# Designing a minibinder against a fimbrial-type adhesion domain

The target is a fimbrial-type adhesion domain-containing protein from Pseudomonadota.

Target sequence: MKRTLIALAMGLSSTAAFANTGKIYFQGTITPGGTCPIELVEPGTGGAILPRVVVGSYHPSYFDTIGKQTRHIPFALRVTPGNGCTINPGEEGYVTFTALYGPEGTNLYSLRPAGARGLALAIQDKSLTNLAPEQESAAYALDDTKPTDMLFYAMYQSTAATVTEGDAASEVTFLVDIK

Starting binder sequence: MKKYKIEAMIVDKNEEIDEDDDDWVEIYDIEDIKKKAEKDKDDKNKYIVFFVKAEKGNYYVGLYMPASSTIEFLEDIFEGLKAAGEKLIKKEEQ

All structures and binding effects described here are model predictions, and experiments might show something different.

## Around target His72, Leu128 and the Pro43 loop

Variant 1 combines Val61→Ala and Lys87→Arg in the binder and is predicted to be advantageous. Loop residue Val61 rests against target His72, whereas Ala61 forms a backbone hydrogen bond to it. On helix 2, Lys87 hydrogen-bonds to target Thr129; Arg87 lies against that residue and bonds to the backbone of target Ser127 and Leu128. Arginine's broad guanidinium group may suit this loop, although either substitution could supply the gain. Both are carried forward.

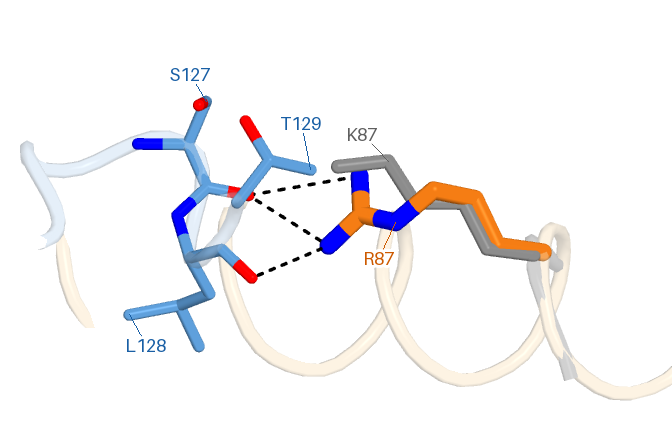
Lys87→Arg beside target Ser127, Leu128 and Thr129, with the old side chain gray, the new one orange and target residues blue. These views use one predicted model apiece and draw its polar contacts as dashes; the discussion ignores those that don't recur across predictions.

Variant 2, with Glu15→Asp, Ser69→Met, Phe73→Tyr and Arg87→Ala, is predicted to be severely damaging. Asp15 preserves a backbone hydrogen bond to target Arg71. On helix 2, Met69 gains packing against target Pro43, Pro74 and Leu151, and Tyr73 adds hydrogen bonds to target Gly44 and Asp149. However, Ala87 cannot reach the target, binder Tyr64 loses its backbone bond to target His72, and binder Met65 and Asp76 lose their packing against target Pro74 and Lys126, respectively. These losses appear to outweigh the additions.

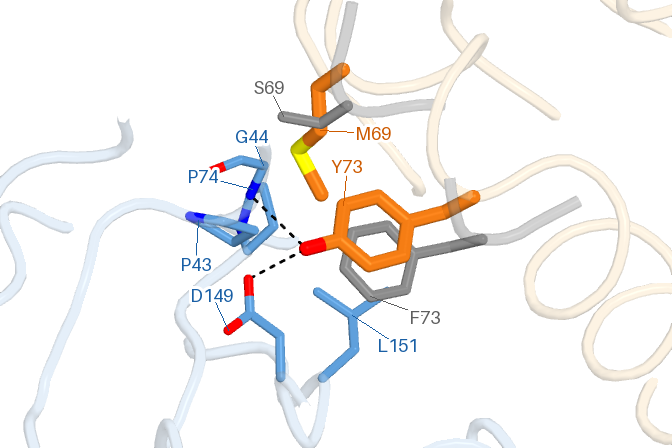
Phe73→Tyr and Ser69→Met with target Pro43, Gly44, Pro74, Asp149 and Leu151.

Variant 3 pairs Tyr60→Lys with Gly62→Tyr and is predicted to be tolerated, leaving performance essentially unchanged. On strand 3, Tyr60 hydrogen-bonds to target His72 and Gln124 and leans on target Leu128, while Lys60 has no lasting contact. Binder Tyr62 retains glycine's backbone pairing with target His72, though the Ala61 bond disappears. The contacts do not explain why these losses cost so little. Variant 1 remains the best design so far.

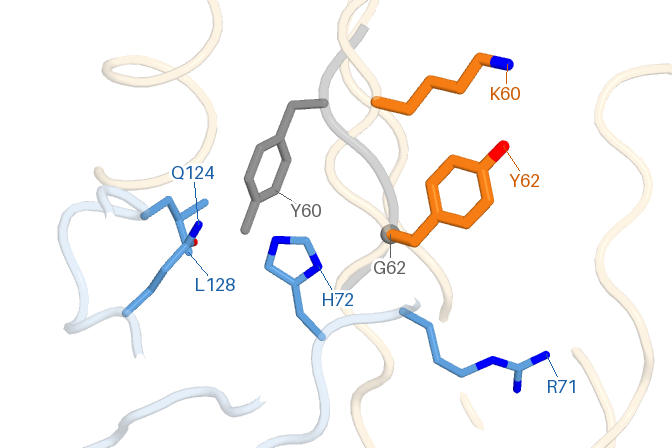
Tyr60→Lys and Gly62→Tyr near target Arg71, His72, Gln124 and Leu128.

In variant 4, Met9→Lys and Ser69→Glu together are predicted to be highly damaging. Neither residue at position 9, on strand 1, engages the target. Ser69 only grazes target Pro43 and Gly44, and Glu69 only the proline; the Ala61 bond to target His72 is again lost. The new charges may be poorly accommodated, but such small contact changes leave the cause uncertain.

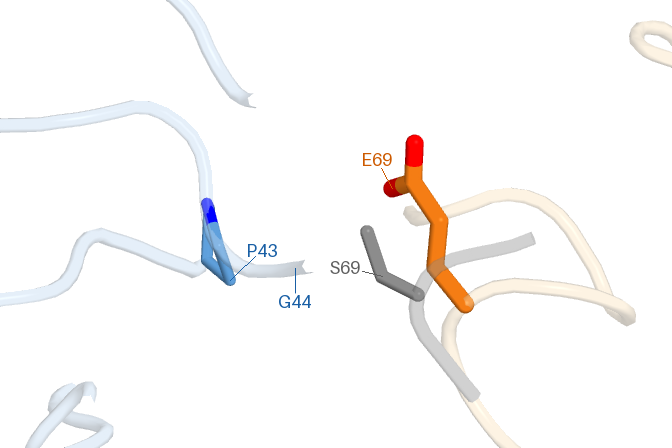
Ser69→Glu beside target Pro43 and Gly44.

Variant 5 introduces Ala61→Arg, Gly62→Ala, Glu72→Arg and Arg87→Leu, a set predicted to be severely damaging. No reliable bound arrangement emerges, so only the old contacts can be read. Binder Glu72, on helix 2, lies against target Gly44 and Thr45 and hydrogen-bonds to the threonine's backbone and side chain. Arginine's side chain cannot accept such bonds, nor can leucine donate those of Arg87. The changes beside target His72 may also contribute.

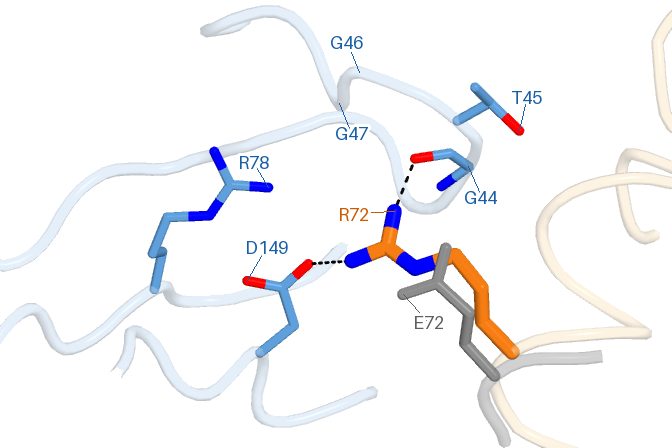
Glu72→Arg with target Gly44, Thr45, Arg78 and Asp149.

## Strand 4 and its neighbors at target Arg71

Variant 6 carries Ile17→Val, Tyr59→Arg, Tyr64→Arg and Met65→Leu and is predicted to be strongly damaging, with no dependable placement of the binder. In the best design so far, Ile17 and Tyr64 both lie against target Arg71, Met65 covers target Pro74, Leu151 and Tyr153, and Tyr59 skims target Lys68. The new arginines would sit near positive target residues, so repulsion is a plausible contributor.

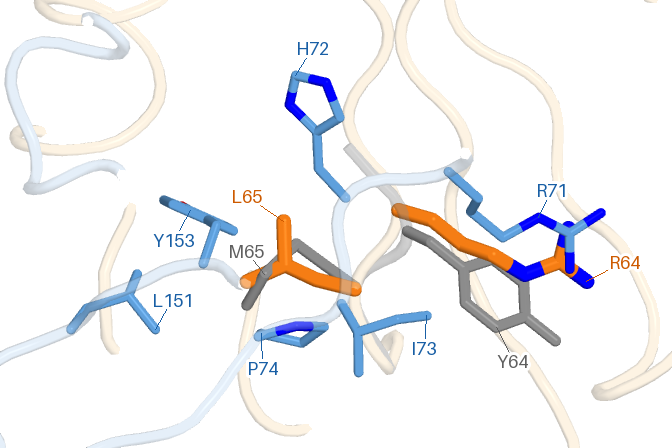
Tyr64→Arg and Met65→Leu, overlaid on the earlier design's pose, with target Arg71, Pro74, Leu151 and Tyr153.

For variant 7, the combination of Tyr60→Leu, Gly62→Thr, Tyr64→Leu and Ile77→Phe is predicted to be damaging. Thr62 and Leu64 maintain backbone pairing with target His72, but the leucines lack the tyrosines' side-chain hydrogen bonds to target Arg71, His72 and Gln124. On helix 2, Phe77 presses against target Tyr153, which Ile77 hardly reaches, while binder Met65 loses contact with target Pro74 and Tyr153. The larger ring may displace the methionine, although its effect is not isolated.

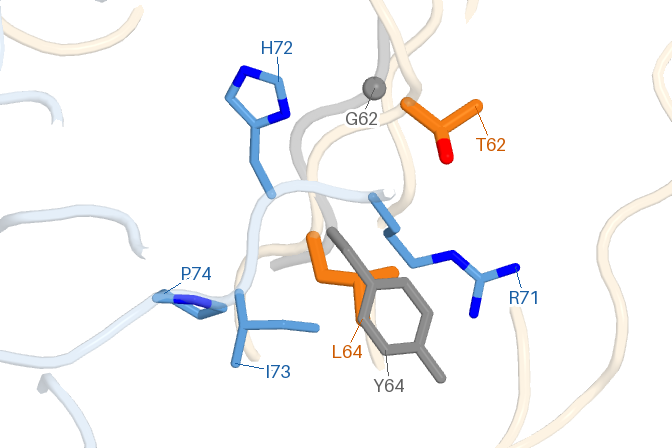
Tyr64→Leu and Gly62→Thr along target Arg71, His72, Ile73 and Pro74.

Variant 8 makes the substitutions Ala61→Ser, Leu63→Met, Tyr64→Arg and Phe73→Val. It is predicted to be severely damaging, and its binding geometry is uncertain. Arg64 again brings positive charge toward target Arg71. Valine is probably too small to cover target Pro43, Gly44, Asp149 and Leu151 as Phe73 does, and replacing Leu63 may disturb the fit against target His72, Leu128 and Tyr153.

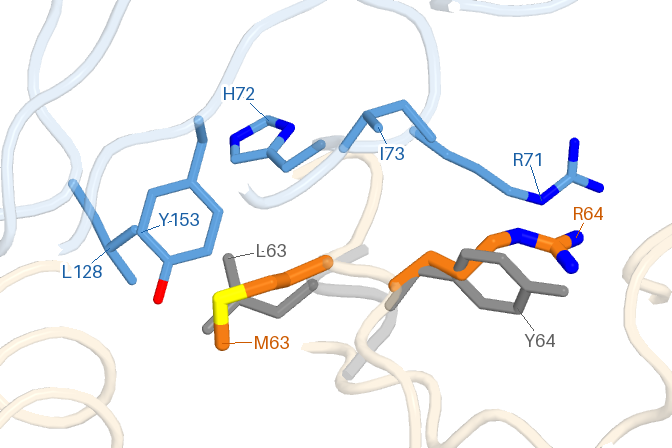
Tyr64→Arg and Leu63→Met with target Arg71, His72, Ile73, Leu128 and Tyr153.

Variant 9, comprising Ile17→Val, Gly62→Glu, Tyr64→Leu and Glu79→Asp, is predicted to be advantageous. Where glycine offers only backbone, loop residue Glu62 lies along target Arg71 and forms a salt bridge with it, while still pairing with target His72. Leu64 also keeps its backbone pairing and rests on target Arg71, but gives up tyrosine's hydrogen bond there and its contact with target Ile73. Val17 scarcely reaches the arginine, the Ala61 bond is lost, and position 79 stays out of the interface. The salt bridge is the likeliest compensation, though it is not tested alone. All four substitutions pass into the new best design so far.

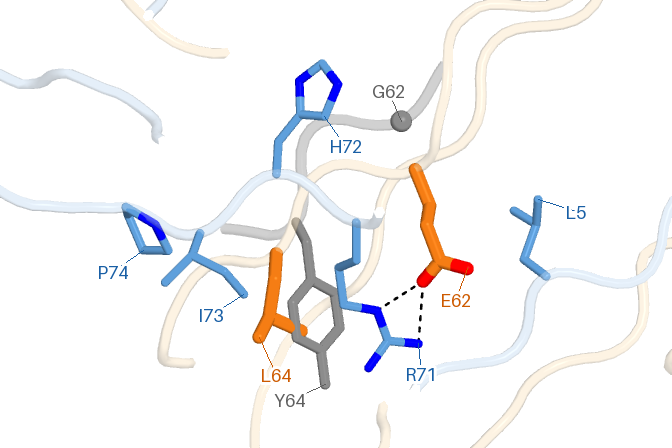
Tyr64→Leu and Gly62→Glu beside target Arg71, His72, Ile73 and Pro74.

In variant 10, Glu16→Asn, Leu63→Lys, Leu64→Tyr and Glu72→Asn are together predicted to be highly damaging. Asn16 brushes target Arg71, and Tyr64 regains contact with target Ile73. Lys63 adds a hydrogen bond to target His72, but puts a charge where leucine meets target Leu128 and Tyr153, probably at a cost in lost hydration. Asn72 keeps the bond to the backbone of target Thr45 but loses the side-chain bond and packing there.

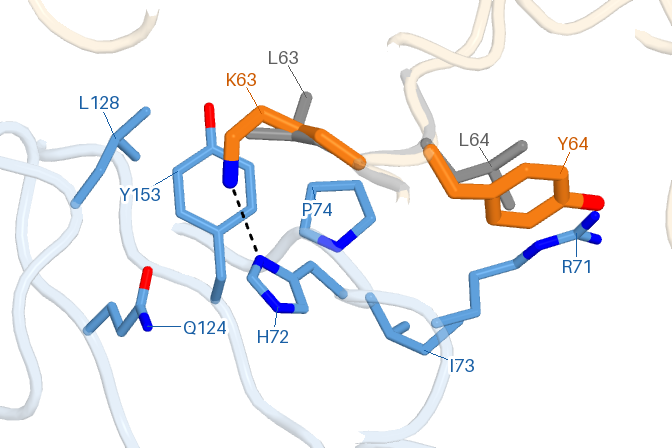
Leu63→Lys and Leu64→Tyr among target Arg71, His72, Ile73, Leu128 and Tyr153.

## The loops near target Gln69 to Arg71

Variant 11 brings together Val49→Trp, Tyr59→His, Ala61→Asn and Glu62→Gln and is predicted to be strongly damaging. Trp49, on strand 2, settles against target Arg71, Asn61 bonds to target His72, and His59 has no stable partner. Neutral Gln62 exchanges the salt bridge for a hydrogen bond to the target's own Tyr62. The binder shifts, losing the Glu15 bond to target Arg71 and the packing of Leu63 and Met65 against target Leu128 and Leu151, respectively. The new contacts seem a poor exchange.

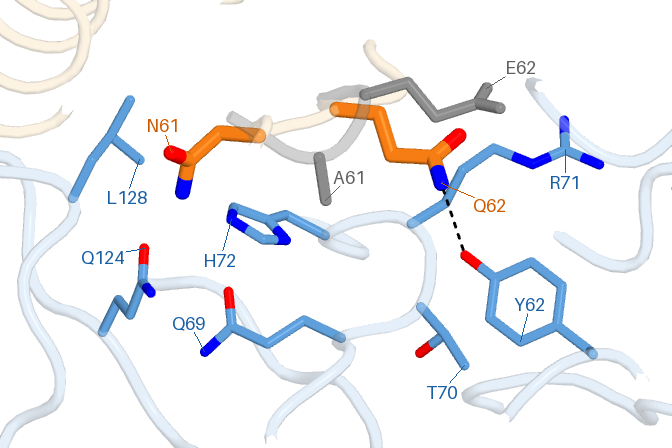
Glu62→Gln and Ala61→Asn with target Tyr62, Thr70, Arg71 and His72.

Variant 12 pairs Asn14→Asp with Pro66→Leu, which is predicted to be severely damaging. Loop residue 14 loses a glancing contact with target Arg71. On strand 4, Pro66 skims target Pro74, whereas Leu66 skims target Glu42 in a repositioned complex. Neither original contact is substantial, so proline may matter chiefly by restraining the binder's backbone.

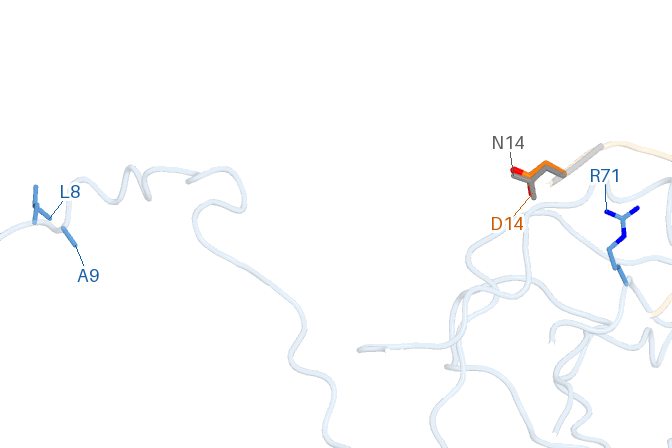
Asn14→Asp near target Leu8, Ala9 and Arg71.

Variant 13, with Asn14→Asp, Lys36→Val, Lys53→Arg and Ala61→Thr, is predicted to be advantageous. Thr61 rests against target Gln69, which alanine only brushes, suggesting that a little extra bulk fits here. Asp14, Val36 on helix 1 and Arg53 on strand 2 make no persistent target contact, and binder Met65 loses its packing against target Tyr153, so the contacts explain the gain only partly. All four substitutions are kept in the best design so far. Because Asp14 is accommodated here, Pro66→Leu becomes the likelier cause of the result in variant 12.

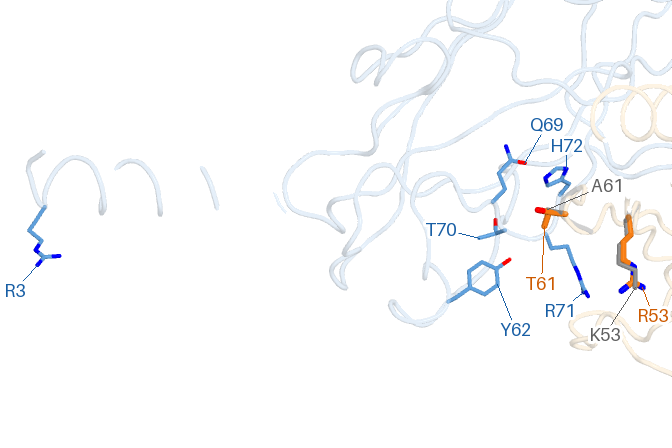
Ala61→Thr and Lys53→Arg with target Gln69, Thr70, Arg71 and His72.

For variant 14, the set Tyr60→Lys, Thr61→Phe, Glu62→Gly and Arg87→Lys is predicted to be highly damaging, and no trustworthy complex results. Glycine cannot form the salt bridge to target Arg71, phenylalanine may crowd target Gln69, and lysine may not reproduce arginine's bonds to target Ser127 and Leu128. Lys60 is tolerated in variant 3, making it a weaker suspect, although its neighbors now differ.

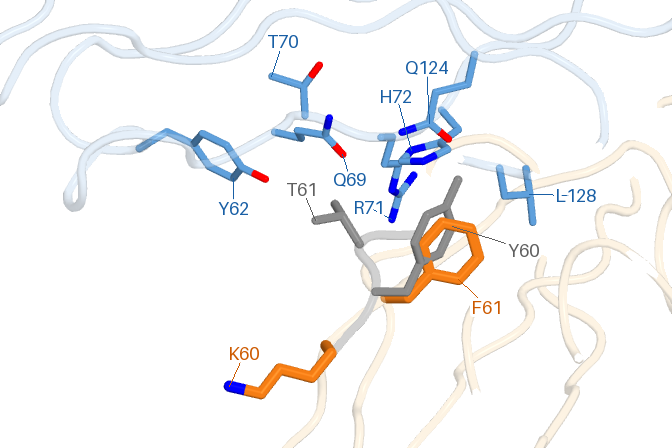
Thr61→Phe and Tyr60→Lys near target Gln69, His72, Gln124 and Leu128.

## Strand 4 and helix 2

Variant 15 contains Glu15→Thr, Glu62→Ala, Met65→His and Leu81→Glu and is predicted to be severely damaging. The binder cannot be placed with confidence. Both replaced glutamates engage target Arg71, through a backbone bond at position 15 and the salt bridge at 62. Met65 covers target Pro74 and Leu151, and Leu81 meets target Leu128. Polar histidine and charged glutamate probably suit these nonpolar surfaces poorly.

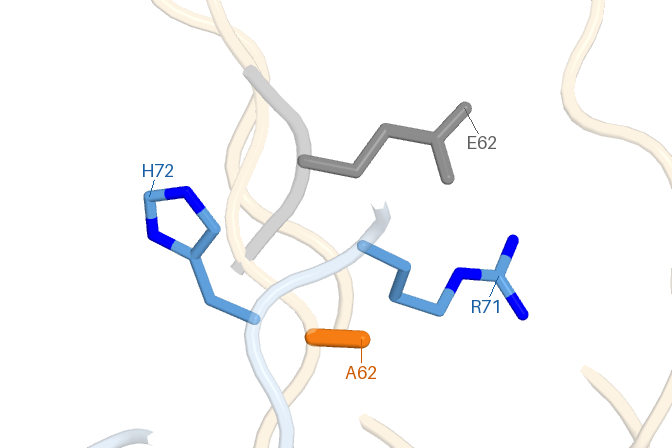
Glu62→Ala, superimposed on the earlier design's pose, beside target Arg71 and His72.

In variant 16, Glu62→Lys, Leu63→Phe, Leu64→Tyr and Leu81→Met are jointly predicted to be strongly damaging. The salt bridge disappears, the binder moves, and positions 62 and 64 both lose backbone pairing with target His72. Phe63 leaves target Tyr153, Met81 hardly reaches target Leu128, and binder Tyr60 loses its hydrogen bonds. Charge reversal beside target Arg71 could drive this rearrangement, as could the added aromatic bulk.

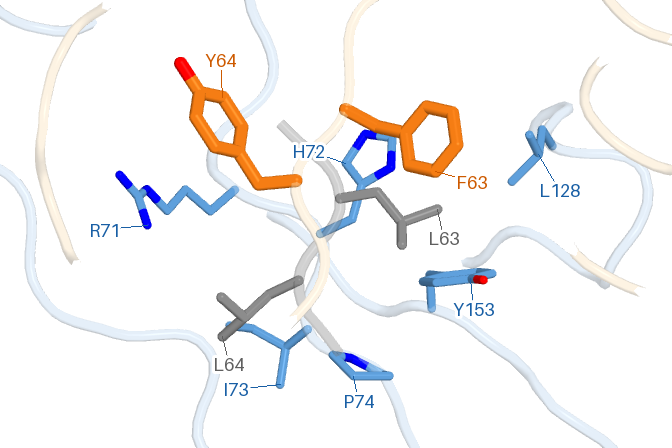
Leu64→Tyr and Leu63→Phe with target Arg71, His72, Leu128 and Tyr153.

Variant 17 combines Glu62→Leu, Leu64→Tyr, Gly80→Ala and Arg87→Lys and is predicted to be highly damaging. Backbone pairing with target His72 survives, but neither Leu62 nor Tyr64 holds target Arg71. Ala80 gains packing against target Ser127 and Leu128, while Lys87 loses arginine's hydrogen bonds to them. Backbone pairing thus appears insufficient without the surrounding side-chain interactions.

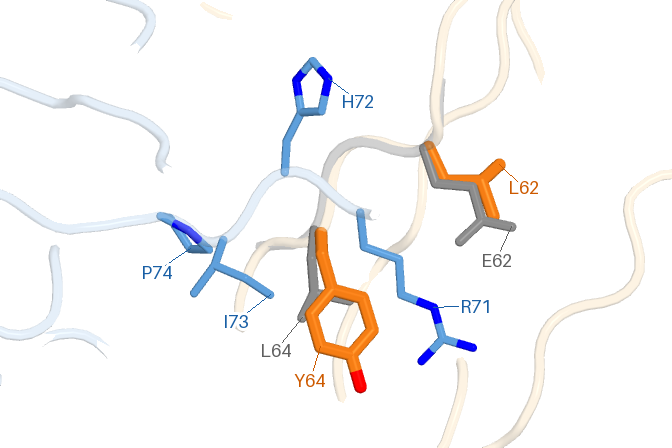
Leu64→Tyr and Glu62→Leu along target Arg71, His72, Ile73 and Pro74.

Variant 18 places Ala83→Ser and Glu92→Leu on helix 2, a pair predicted to be severely damaging. Neither position holds the target before or after. Elsewhere, binder Lys44, Tyr47 and Tyr60 gain hydrogen bonds, while packing is lost between Tyr60 and target Gln124 and between Met65 and target Pro74, as is the bond from Ser69 to target Pro43. An indirect effect through the helix is possible, but the contacts do not account for so large a decline.

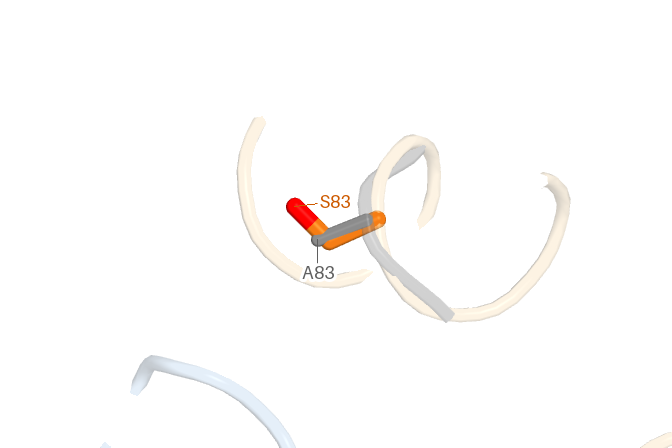
Ala83→Ser, with no target residue close enough to be drawn.

## The interface as a whole

The best design overall is variant 13, which is predicted to be far better than the starting binder. Through variants 1, 9 and 13, it accumulates Asn14→Asp, Ile17→Val, Lys36→Val, Lys53→Arg, Val61→Thr, Gly62→Glu, Tyr64→Leu, Glu79→Asp and Lys87→Arg, and its interface is modelled with confidence.

Final binder sequence: MKKYKIEAMIVDKDEEVDEDDDDWVEIYDIEDIKKVAEKDKDDKNKYIVFFVRAEKGNYYTELLMPASSTIEFLEDIFDGLKAAGERLIKKEEQ

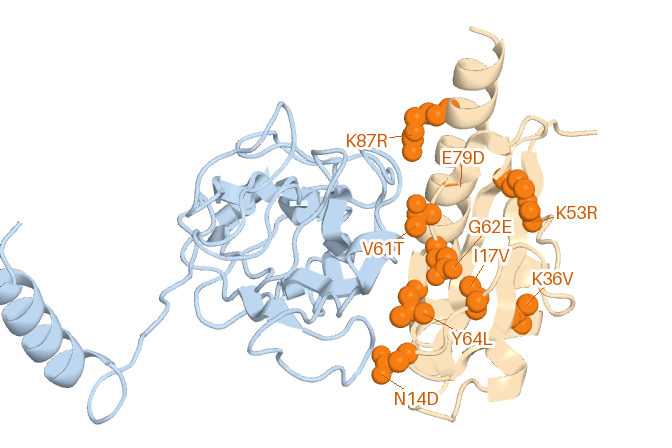
The final complex, with the target pale blue, the binder pale orange and side chains that differ from the start shown as orange spheres.

The predictions favor a binder that pairs its backbone with target His72 at positions 62 and 64 and meets target Arg71 with Glu62, Leu64 and the backbone of Glu15. Nonpolar side chains support this center: Leu63 against target Leu128 and Tyr153, Met65 against target Pro74 and Leu151, Phe73 across target Pro43 and Leu151, and Leu81 against target Leu128.

Around the edges, they favor polar partners: Glu72 for target Thr45, Asp76 for target Lys126, Arg87 for the backbone of target Ser127 and Leu128, and a compact Thr61 beside target Gln69. Binder Tyr60 hydrogen-bonds to target His72 and Gln124 but appears replaceable in at least one setting.

The predictions disfavor positive charge near target Arg71, charged or polar residues at the nonpolar positions, bulky residues at binder position 61 and, probably, replacing binder Pro66. Because every variant changes several residues, these preferences remain inferences. Added contacts are no assurance of better predicted binding, and even positions outside the interface call for care.